Scientist: The target is a DUF2958 domain-containing protein from Bacteroidota.

Target sequence: MKLYTQAQYEQLIKNGQNRGKDHYPVIKLFMPGTGCTWLITELDPEEPDLAFGLCDLGMGFPELGYVSLDEISSVKTRWGLGVERDLHFEAKYPISVYASAARSRDCITEDDTILSRFLKKKPPGCTPS

Starting nanobody sequence: QVQLVETGGGLVQAGGSLRLSCAASGRALYKYNIAWFRQAPGTEREFVALITQDGRTIYADSVKGRFVISRDNDKNMAYLQMNSLKSEDTAIYYCGARHPLVSGGLGEPSAFKYWGQGTQVTVSS

Folding the sequences together gives this model.
């Protein structure tokens, strides 16, 4: 299974060219039958094997940082299952919100009730997006 | 490939301070979790401190409150500030960089593929 479509690849690279921004996750990767989940926002344009995102290995230690896609793709369960892309994933918040919620829960969550608690207040006069 | 070079070791009296530096080249350090380990003669390499890519720090119990790990991504450097040094802190200190996050514990030495050559710290009584 491809880890991303052509359109997703282009967005991930574009995001990687602007790594100072609080990007929305573009893809969700997971390993079936495990607690492993990755929400990926960027590919490194100089080294597209390196992806930036939120990593949860099911050990209560969600981390925001870089990960190797080659290493992710090489991992199999004892039943031969590998990493899959969630075809129905649609990010509703920037990565900082997912990361803050994950740290509070010790795992990645997609629950809107929980995620909405981590939205940053906007200064007076800012336009909502 | 990232290449790592430690500096700042030396001889210091007990109670003193040293600051170790870990300079990276070849790749940008902000892409890695960085740790300090140490090894005294006849012992195994011992975890000292780790700083994650997202800024969390973890310390061995033996150094908590005395050592501070930090990084300066703009200078491609990581540091270990060592205060209140004791004779048992005498060792060769190594900085290590682990591959980006995939698996394993944060401070496990087997997860670190890139190592510096080490710098000697000697604490005299």
């Amino acid at each position: 299974m491809k880890l991303y479509t052509q359109a997703q690849y282009e967005q991930l690279i574009k995001n990687g060219q602007n790594r100072g921004k609080d990007h929305y996750p573009v893809i969700k990767l997971f390993m079936p039958g495990t607690g492993c989940t990755w929400l990926i926002t960027e590919l490194d344009p100089e080294e597209p094997d390196l992806a930036f995102g939120l990593c949860d290995l099911g050990m209560g230690f969600p981390e925001l940082g870089y990960v190797s896609l080659d290493e992710i793709s090489s991992v199999k369960t004892r039943w031969g299952l590998g990493v899959e892309r969630d075809l129905h994933f649609e990010a509703k918040y920037p990565i900082s919100v997912y990361a803050s919620a994950a740290r509070s829960r010790d795992c990645i969550t997609e629950d809107d009730t929980i995620l909405s608690r981590f939205l940053k207040k906007k200064p007076p006069g800012c336009t909502p997006s | 490939q990232v290449q790592l070079v430690e500096t700042g070791g030396g001889l210091v009296q007990a109670g003193g301070s040293l600051r170790l530096s870990c300079a990276a080249s070849g790749r940008a350090l902000y892409k890695y979790n960085i740790a300090w380990f140490r090894q005294a003669p006849g012992t195994e390499r011992e975890f000292v401190a780790l700083i994650t890519q997202d800024g969390r720090t973890i310390y061995a119990d033996s150094v908590k409150g005395r050592f501070v790990i930090s990084r300066d991504n703009d200078k491609n450097m990581a540091y270990l500030q060592m205060n209140s040094l004791k004779s048992e802190d005498t060792a060769i200190y190594y900085c290590g960089a682990r591959h980006p996050l995939v698996s394993g514990g944060l401070g496990e030495p087997s997860a670190f593929k890139y190592w510096g050559q080490g710098t000697q710290v000697t604490v005299s009584s």

Colleague: Every structure here, and every gain, loss or tie in binding, is a computed estimate rather than a measurement.

Scientist: The first trial is L106I, numbering sequentially along each chain. The binder's L106, in CDR3, rests against target F61. Does the change tend to improve or spoil binding?

Colleague: It seems to do neither in the prediction, so the starting design remains the current lead. I106 has no consistent target contact, which suggests that leucine's contact with F61 contributes little.

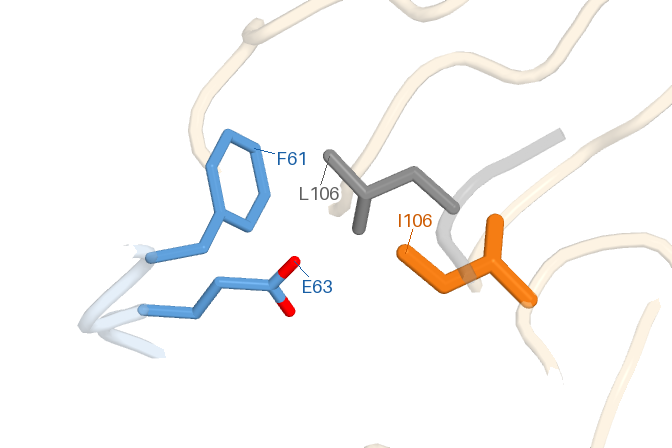
L106I beside target F61 and E63, with the old side chain gray, the new one orange and target residues blue. Only one of the repeated predictions is pictured each time, with dashes for its possible hydrogen bonds; a bond that most other predictions lack is treated as absent in the text.

Scientist: In CDR2, binder R56 hydrogen-bonds to the backbone of target P62 and lies against target R103, despite their shared positive charge. Would R56N lose grip?

Colleague: Yes, its predicted grip loosens greatly, and the binder cannot be placed reliably. Asparagine removes the charge clash, but is probably too short to replace arginine's hydrogen bond and packing.

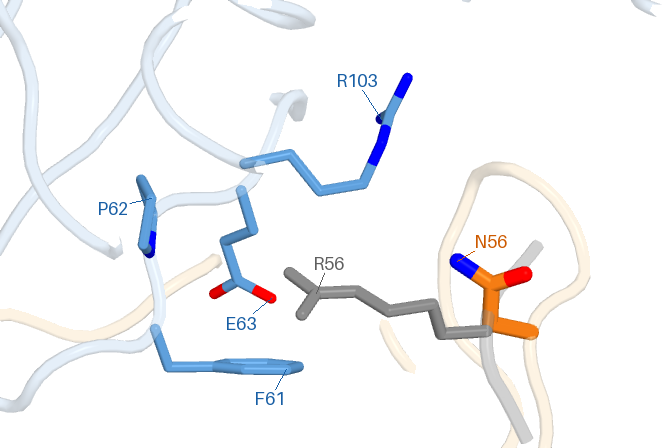
R56N with target F61, P62, E63 and R103.

Scientist: Binder K31, in CDR1, forms a salt bridge with target D44 and leans on Y66. Would K31F be preferred over the current lead?

Colleague: No, the current lead is predicted to bind better. The phenylalanine contacts target R19 and Y66, and binder R27 picks up a salt bridge to D44. Apparently these don't make up for losing lysine's own charge pairing.

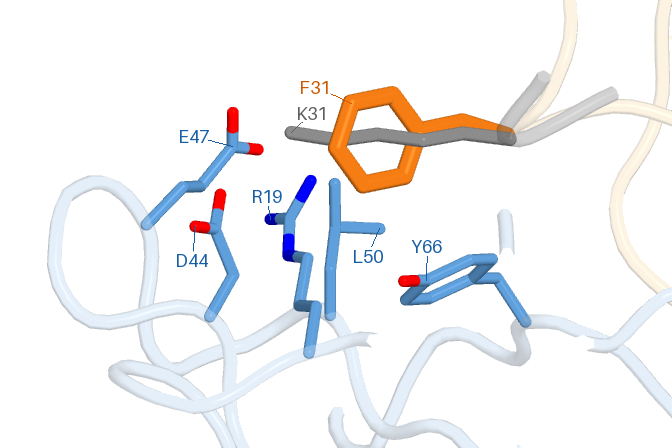
K31F with target R19, D44, E47, L50 and Y66.

Scientist: Binder D54, in CDR2, hydrogen-bonds to the target's L64 backbone and holds target R103 through a salt bridge and a backbone hydrogen bond. With D54N, would binding get stronger?

Colleague: No, it is expected to weaken, and the binding position becomes uncertain. Asparagine is nearly the same shape but neutral, so the negative charge facing R103 probably matters.

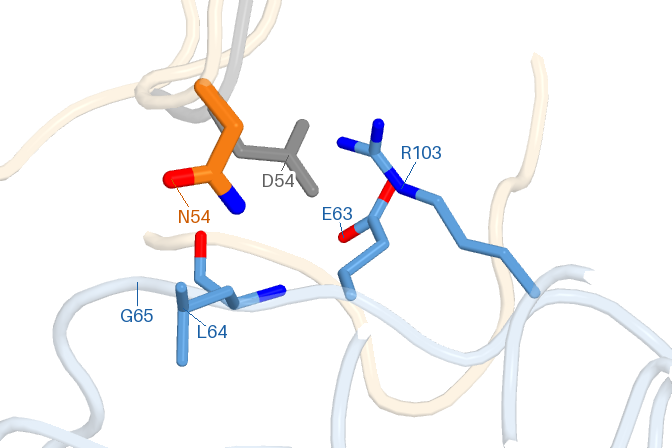
D54N laid onto the earlier design's pose, with target E63, L64, G65 and R103.

Scientist: Take T52H/D54W/S103I. In the binder, T52 in CDR2 grazes target E63, D54 holds target L64 and R103, and S103 in CDR3 has no lasting contact. Does this improve or spoil binding?

Colleague: It spoils predicted binding badly, leaving no trustworthy arrangement. Losing the aspartate is a plausible cause, given D54N, but the three changes can't be separated.

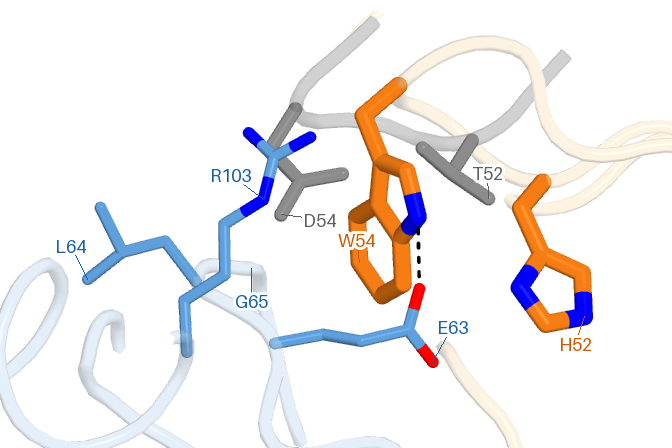
D54W and T52H with target E63, L64, G65 and R103.

Scientist: Binder N33, in CDR1, only brushes target E63. Would the N33D variant lose grip?

Colleague: No, its modelled grip tightens greatly, and it becomes the current lead. That is surprising, because D33 puts a negative charge near E63, and binder D54 now sits close to that glutamate too. Meanwhile, binder T52 settles against E63 and binder Q53 gains a backbone hydrogen bond to it. CDR2 may be seating better, though the contacts don't explain why aspartate would cause that.

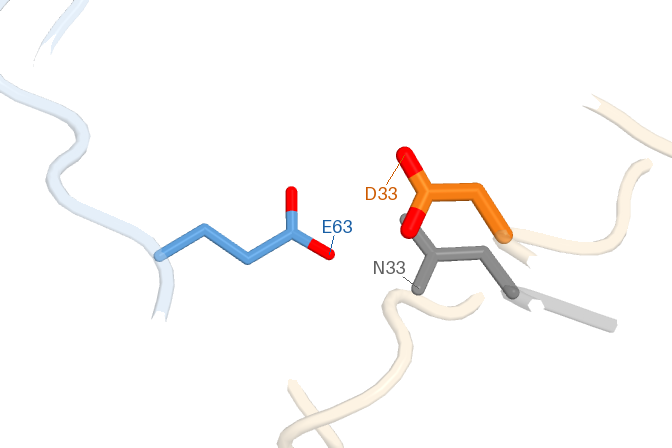
N33D beside target E63.

Scientist: Binder D54 now lies against target E63 while keeping its L64 hydrogen bond and R103 salt bridge. Would D54R be preferred over the current lead?

Colleague: No, the current lead binds far better in the prediction, and the variant has no dependable placement. Arginine could in principle pair with E63, but it is bulkier and would face R103 with a like charge. As with D54N, the pairing with R103 seems the one to protect.

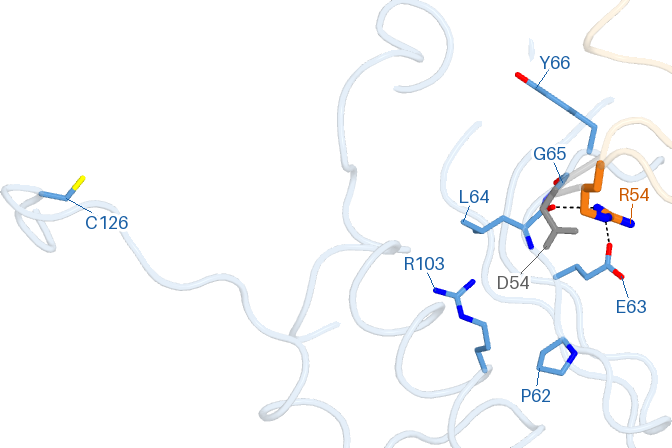
D54R with nearby target residues, including E63, L64 and R103.

Scientist: With N33D in place, binder L106 still touches target F61. If the binder carried L106I now, would binding get stronger?

Colleague: No, predicted binding stays about the same, and the change isn't kept. Isoleucine again has no regular contact, so leucine's contribution looks dispensable in this background too.

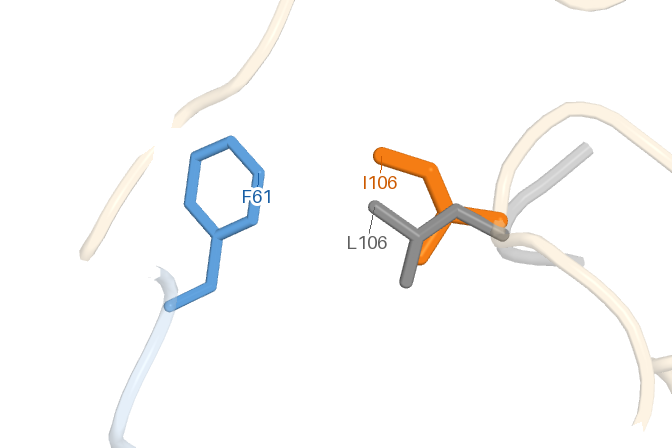
L106I beside target F61.

Scientist: Next is R27H/T52K/R56V. Binder R27, in CDR1, forms a salt bridge with target E47. T52 sits against target F61 and E63, while R56 contacts F61, R103 and the P62 backbone. Does binding improve or suffer?

Colleague: It is predicted to suffer heavily, with no reliable binding position. Valine can't supply arginine's side-chain hydrogen bond, histidine is a weak substitute in a salt bridge, and lysine may crowd threonine's spot. Any of these could contribute.

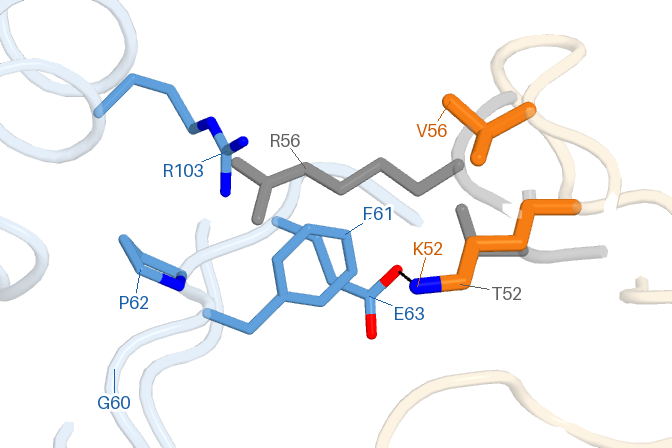
R56V and T52K with target G60, F61, P62, E63 and R103.

Scientist: Consider R27F/D33R/T52Y. Binder R27 pairs with target E47, D33 sits near E63, and T52 touches F61 and E63. Would this variant lose grip?

Colleague: Yes, its computed grip loosens sharply. R33 does form a salt bridge with E63, and Y52 still touches F61 and E63. But F27 has no stable contact, binder D54 loses its hydrogen bond to L64, and binder I58 leaves F61. The larger side chains may displace CDR2, so an attractive new charge pair doesn't ensure a better interface.

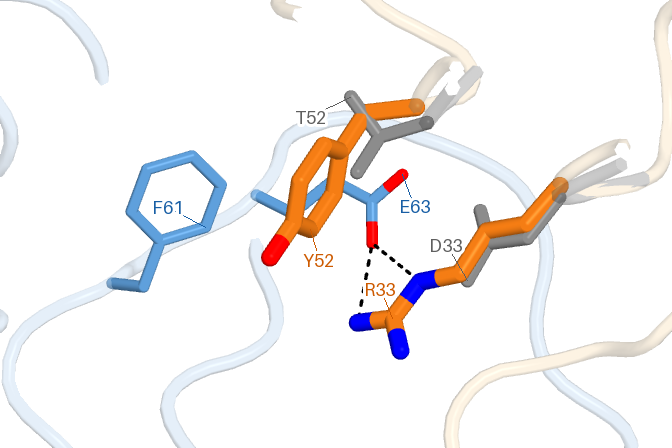
T52Y and D33R with target F61 and E63.

Scientist: Now K31I/D54H/K113R. Binder K31 contacts target D44 and Y66, D54 contacts E63, L64 and R103, and K113 in CDR3 forms a salt bridge with E71. Would this be preferred over the current lead?

Colleague: No, the current lead is expected to bind far better, and the variant's placement is unresolved. It removes the charges at binder positions 31 and 54, where single replacements were already unfavorable. That leaves K113R impossible to judge.

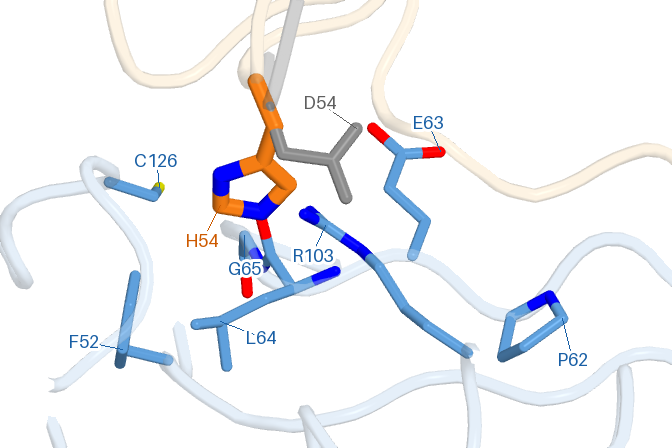
D54H laid onto the earlier design's pose, with nearby target residues including E63, L64 and R103.

Scientist: Binder I58, in CDR2, lies against the ring of target F61. With I58T, would binding get stronger?

Colleague: No, it is predicted to weaken greatly, with no convincing bound arrangement. Threonine keeps the branching but is smaller and polar, so F61 probably needs a more hydrophobic partner here. Compare binder L106, which touches the same ring yet can lose that contact at little apparent cost.

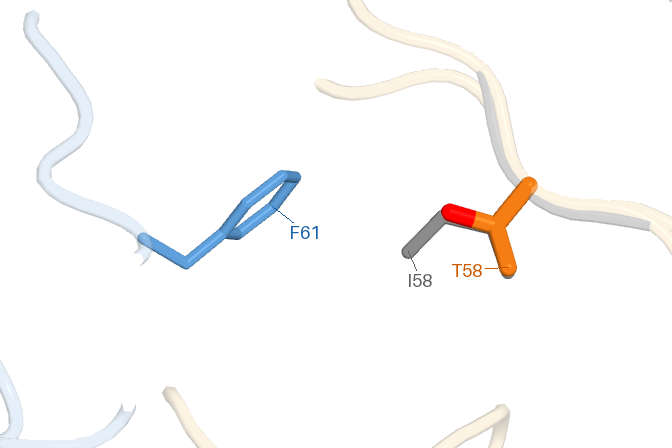
I58T laid onto the earlier design's pose, beside target F61.

Scientist: In CDR3 we have L101P/V102P/L106I. Binder L101 rests on target E71, V102 on C36 and V75, and L106 on F61. Do these changes tend to improve or spoil binding?

Colleague: They improve predicted binding, and this becomes the current lead, with N33D retained. P102 nestles against target M31, W38, I72 and V75, while P101 only skims L57 and E71, and I106 makes no lasting contact. Proline's nonpolar ring suits that hydrophobic patch, and consecutive prolines may stiffen the loop. L106I was neutral on its own, so the prolines are the likelier cause, though neither is tested alone.

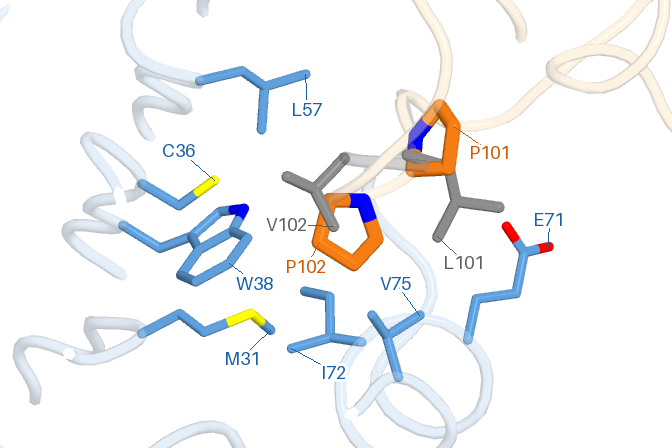
V102P and L101P with target M31, C36, W38, L57, E71, I72 and V75.

Scientist: What about R27D/K31R/T52G? Binder R27 pairs with target E47, K31 contacts D44 and Y66, and T52 contacts F61 and E63. Would the grip loosen?

Colleague: Yes, by a large margin in the prediction. D27 forfeits the E47 salt bridge. R31 keeps the one to D44 and touches L50 and Y66, but approaches the positive target R19. G52 hardly reaches E63, and binder D54 loses its hydrogen bond to L64. The charge reversal and the missing threonine side chain are both plausible causes.

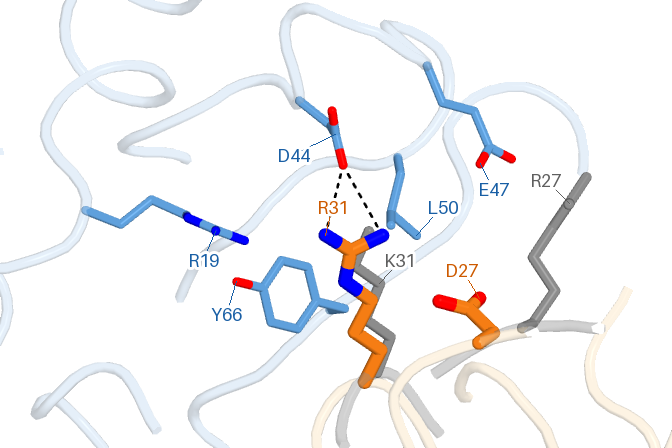
K31R and R27D with target R19, D44, E47, L50 and Y66.

Scientist: Then T52V/R56K/K113P. Binder T52 touches target F61 and E63, R56 contacts F61, P62 and R103, and K113 lies against E71 in a salt bridge. Would this be preferred over the current lead?

Colleague: No, the current lead has far better modelled binding. V52 keeps only E63, K56 keeps only F61, and P113 scarcely meets E71. Binder D54 also loses its salt bridge to R103. T52V and R56K look conservative, but in this combination they don't reproduce the original contacts.

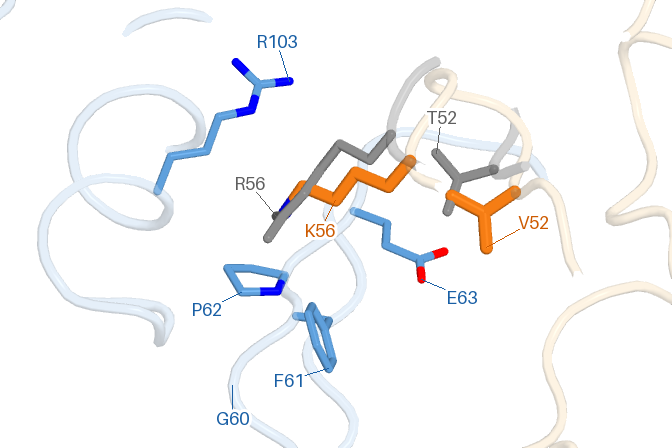
R56K and T52V with target G60, F61, P62, E63 and R103.

Scientist: Within CDR3, binder P101 lightly touches target L57 and E71, G104 has no regular contact, and K113 pairs with E71. With P101L/G104F/K113Y, would binding get stronger?

Colleague: No, it is expected to weaken severely. The binder shifts on the target, none of the new residues finds a consistent contact, and binder D54 loses its salt bridge to R103. Removing the charge opposite E71 or reshaping the loop could be responsible.

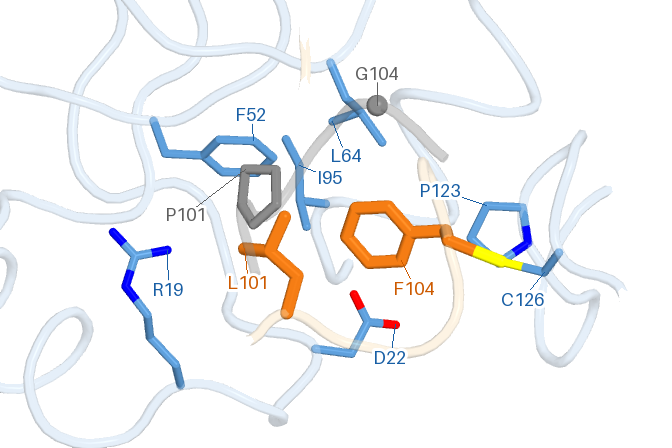
G104F and P101L, with the old binder laid onto the new pose and target residues including R19, D22, F52 and L64.

Scientist: In R27Y/S103A/G104R, binder R27 starts out paired with target E47, binder S103 grazes V75, and G104 has no persistent contact. Does binding improve or suffer?

Colleague: It suffers greatly in the prediction. Y27 has no stable partner, while A103 and R104 merely brush target L57 and M59, respectively. Those light contacts probably can't offset the lost salt bridge, and replacing glycine may also strain the loop.

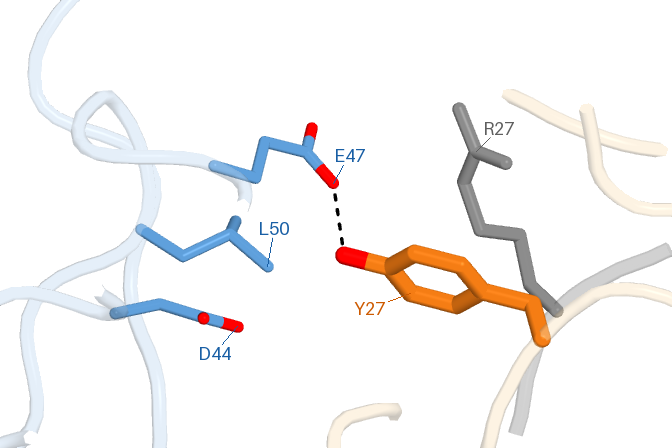
R27Y with target D44, E47 and L50.

Scientist: Take D54W/R56Y/P101Y. Binder D54 contacts target L64 and R103 and lies near E63, R56 contacts F61, P62 and R103, and P101 skims L57 and E71. Would this variant lose grip?

Colleague: Yes, its predicted grip loosens drastically, and no binding position is credible. Large aromatic rings probably can't replace the polar interactions of D54 and R56, although P101Y may contribute too.

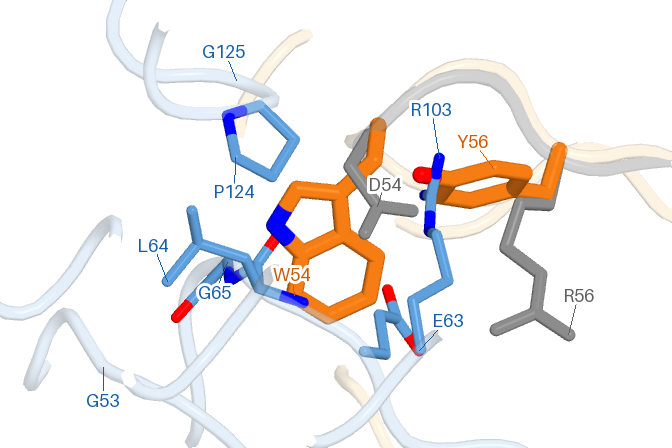
D54W and R56Y laid onto the earlier design's pose, with nearby target residues including E63, L64 and R103.

Scientist: Which design is best overall?

Colleague: The one carrying N33D/L101P/V102P/L106I. It is predicted to bind far better than the start, with a confidently modelled interface.

Final sequence: QVQLVETGGGLVQAGGSLRLSCAASGRALYKYDIAWFRQAPGTEREFVALITQDGRTIYADSVKGRFVISRDNDKNMAYLQMNSLKSEDTAIYYCGARHPPPSGGIGEPSAFKYWGQGTQVTVSS

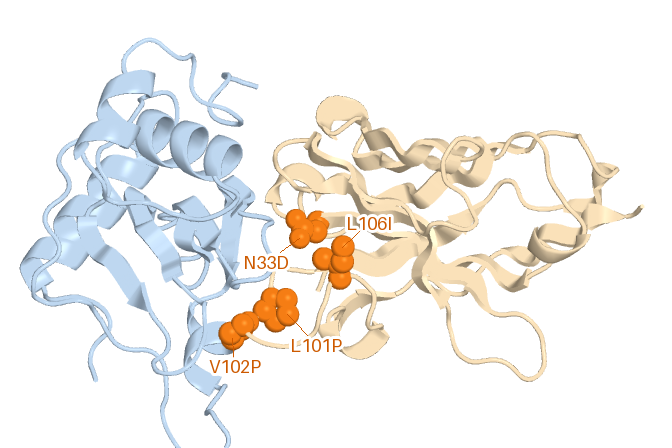
The whole final complex, with the target pale blue, the binder pale orange and side chains that differ from the start as orange spheres.

Scientist: So what does this target want from a binder?

Colleague: The predictions favor a CDR2 fitted closely along the target's stretch from F61 to Y66. On the binder, that means a negative D54 facing target R103, a long, hydrogen-bonding R56 reaching the P62 backbone, and a hydrophobic I58 against F61. Binder Q53 adds hydrogen bonds, and T52 fits against F61 and E63. In CDR1, they favor aspartate at 33, despite the nearby target E63, and a positive K31 opposite target D44.

In CDR3, they favor the binder's P101 and P102 together, with P102 on the hydrophobic patch around target W38, while position 106 accepts leucine or isoleucine. Binder R27 and K113, paired with target E47 and E71, look worth keeping, although they and T52 were only changed in combinations.

The predictions argue against neutralizing or reversing the charge at binder position 54, shortening 56, making 58 polar, or trading established salt bridges for aromatic bulk.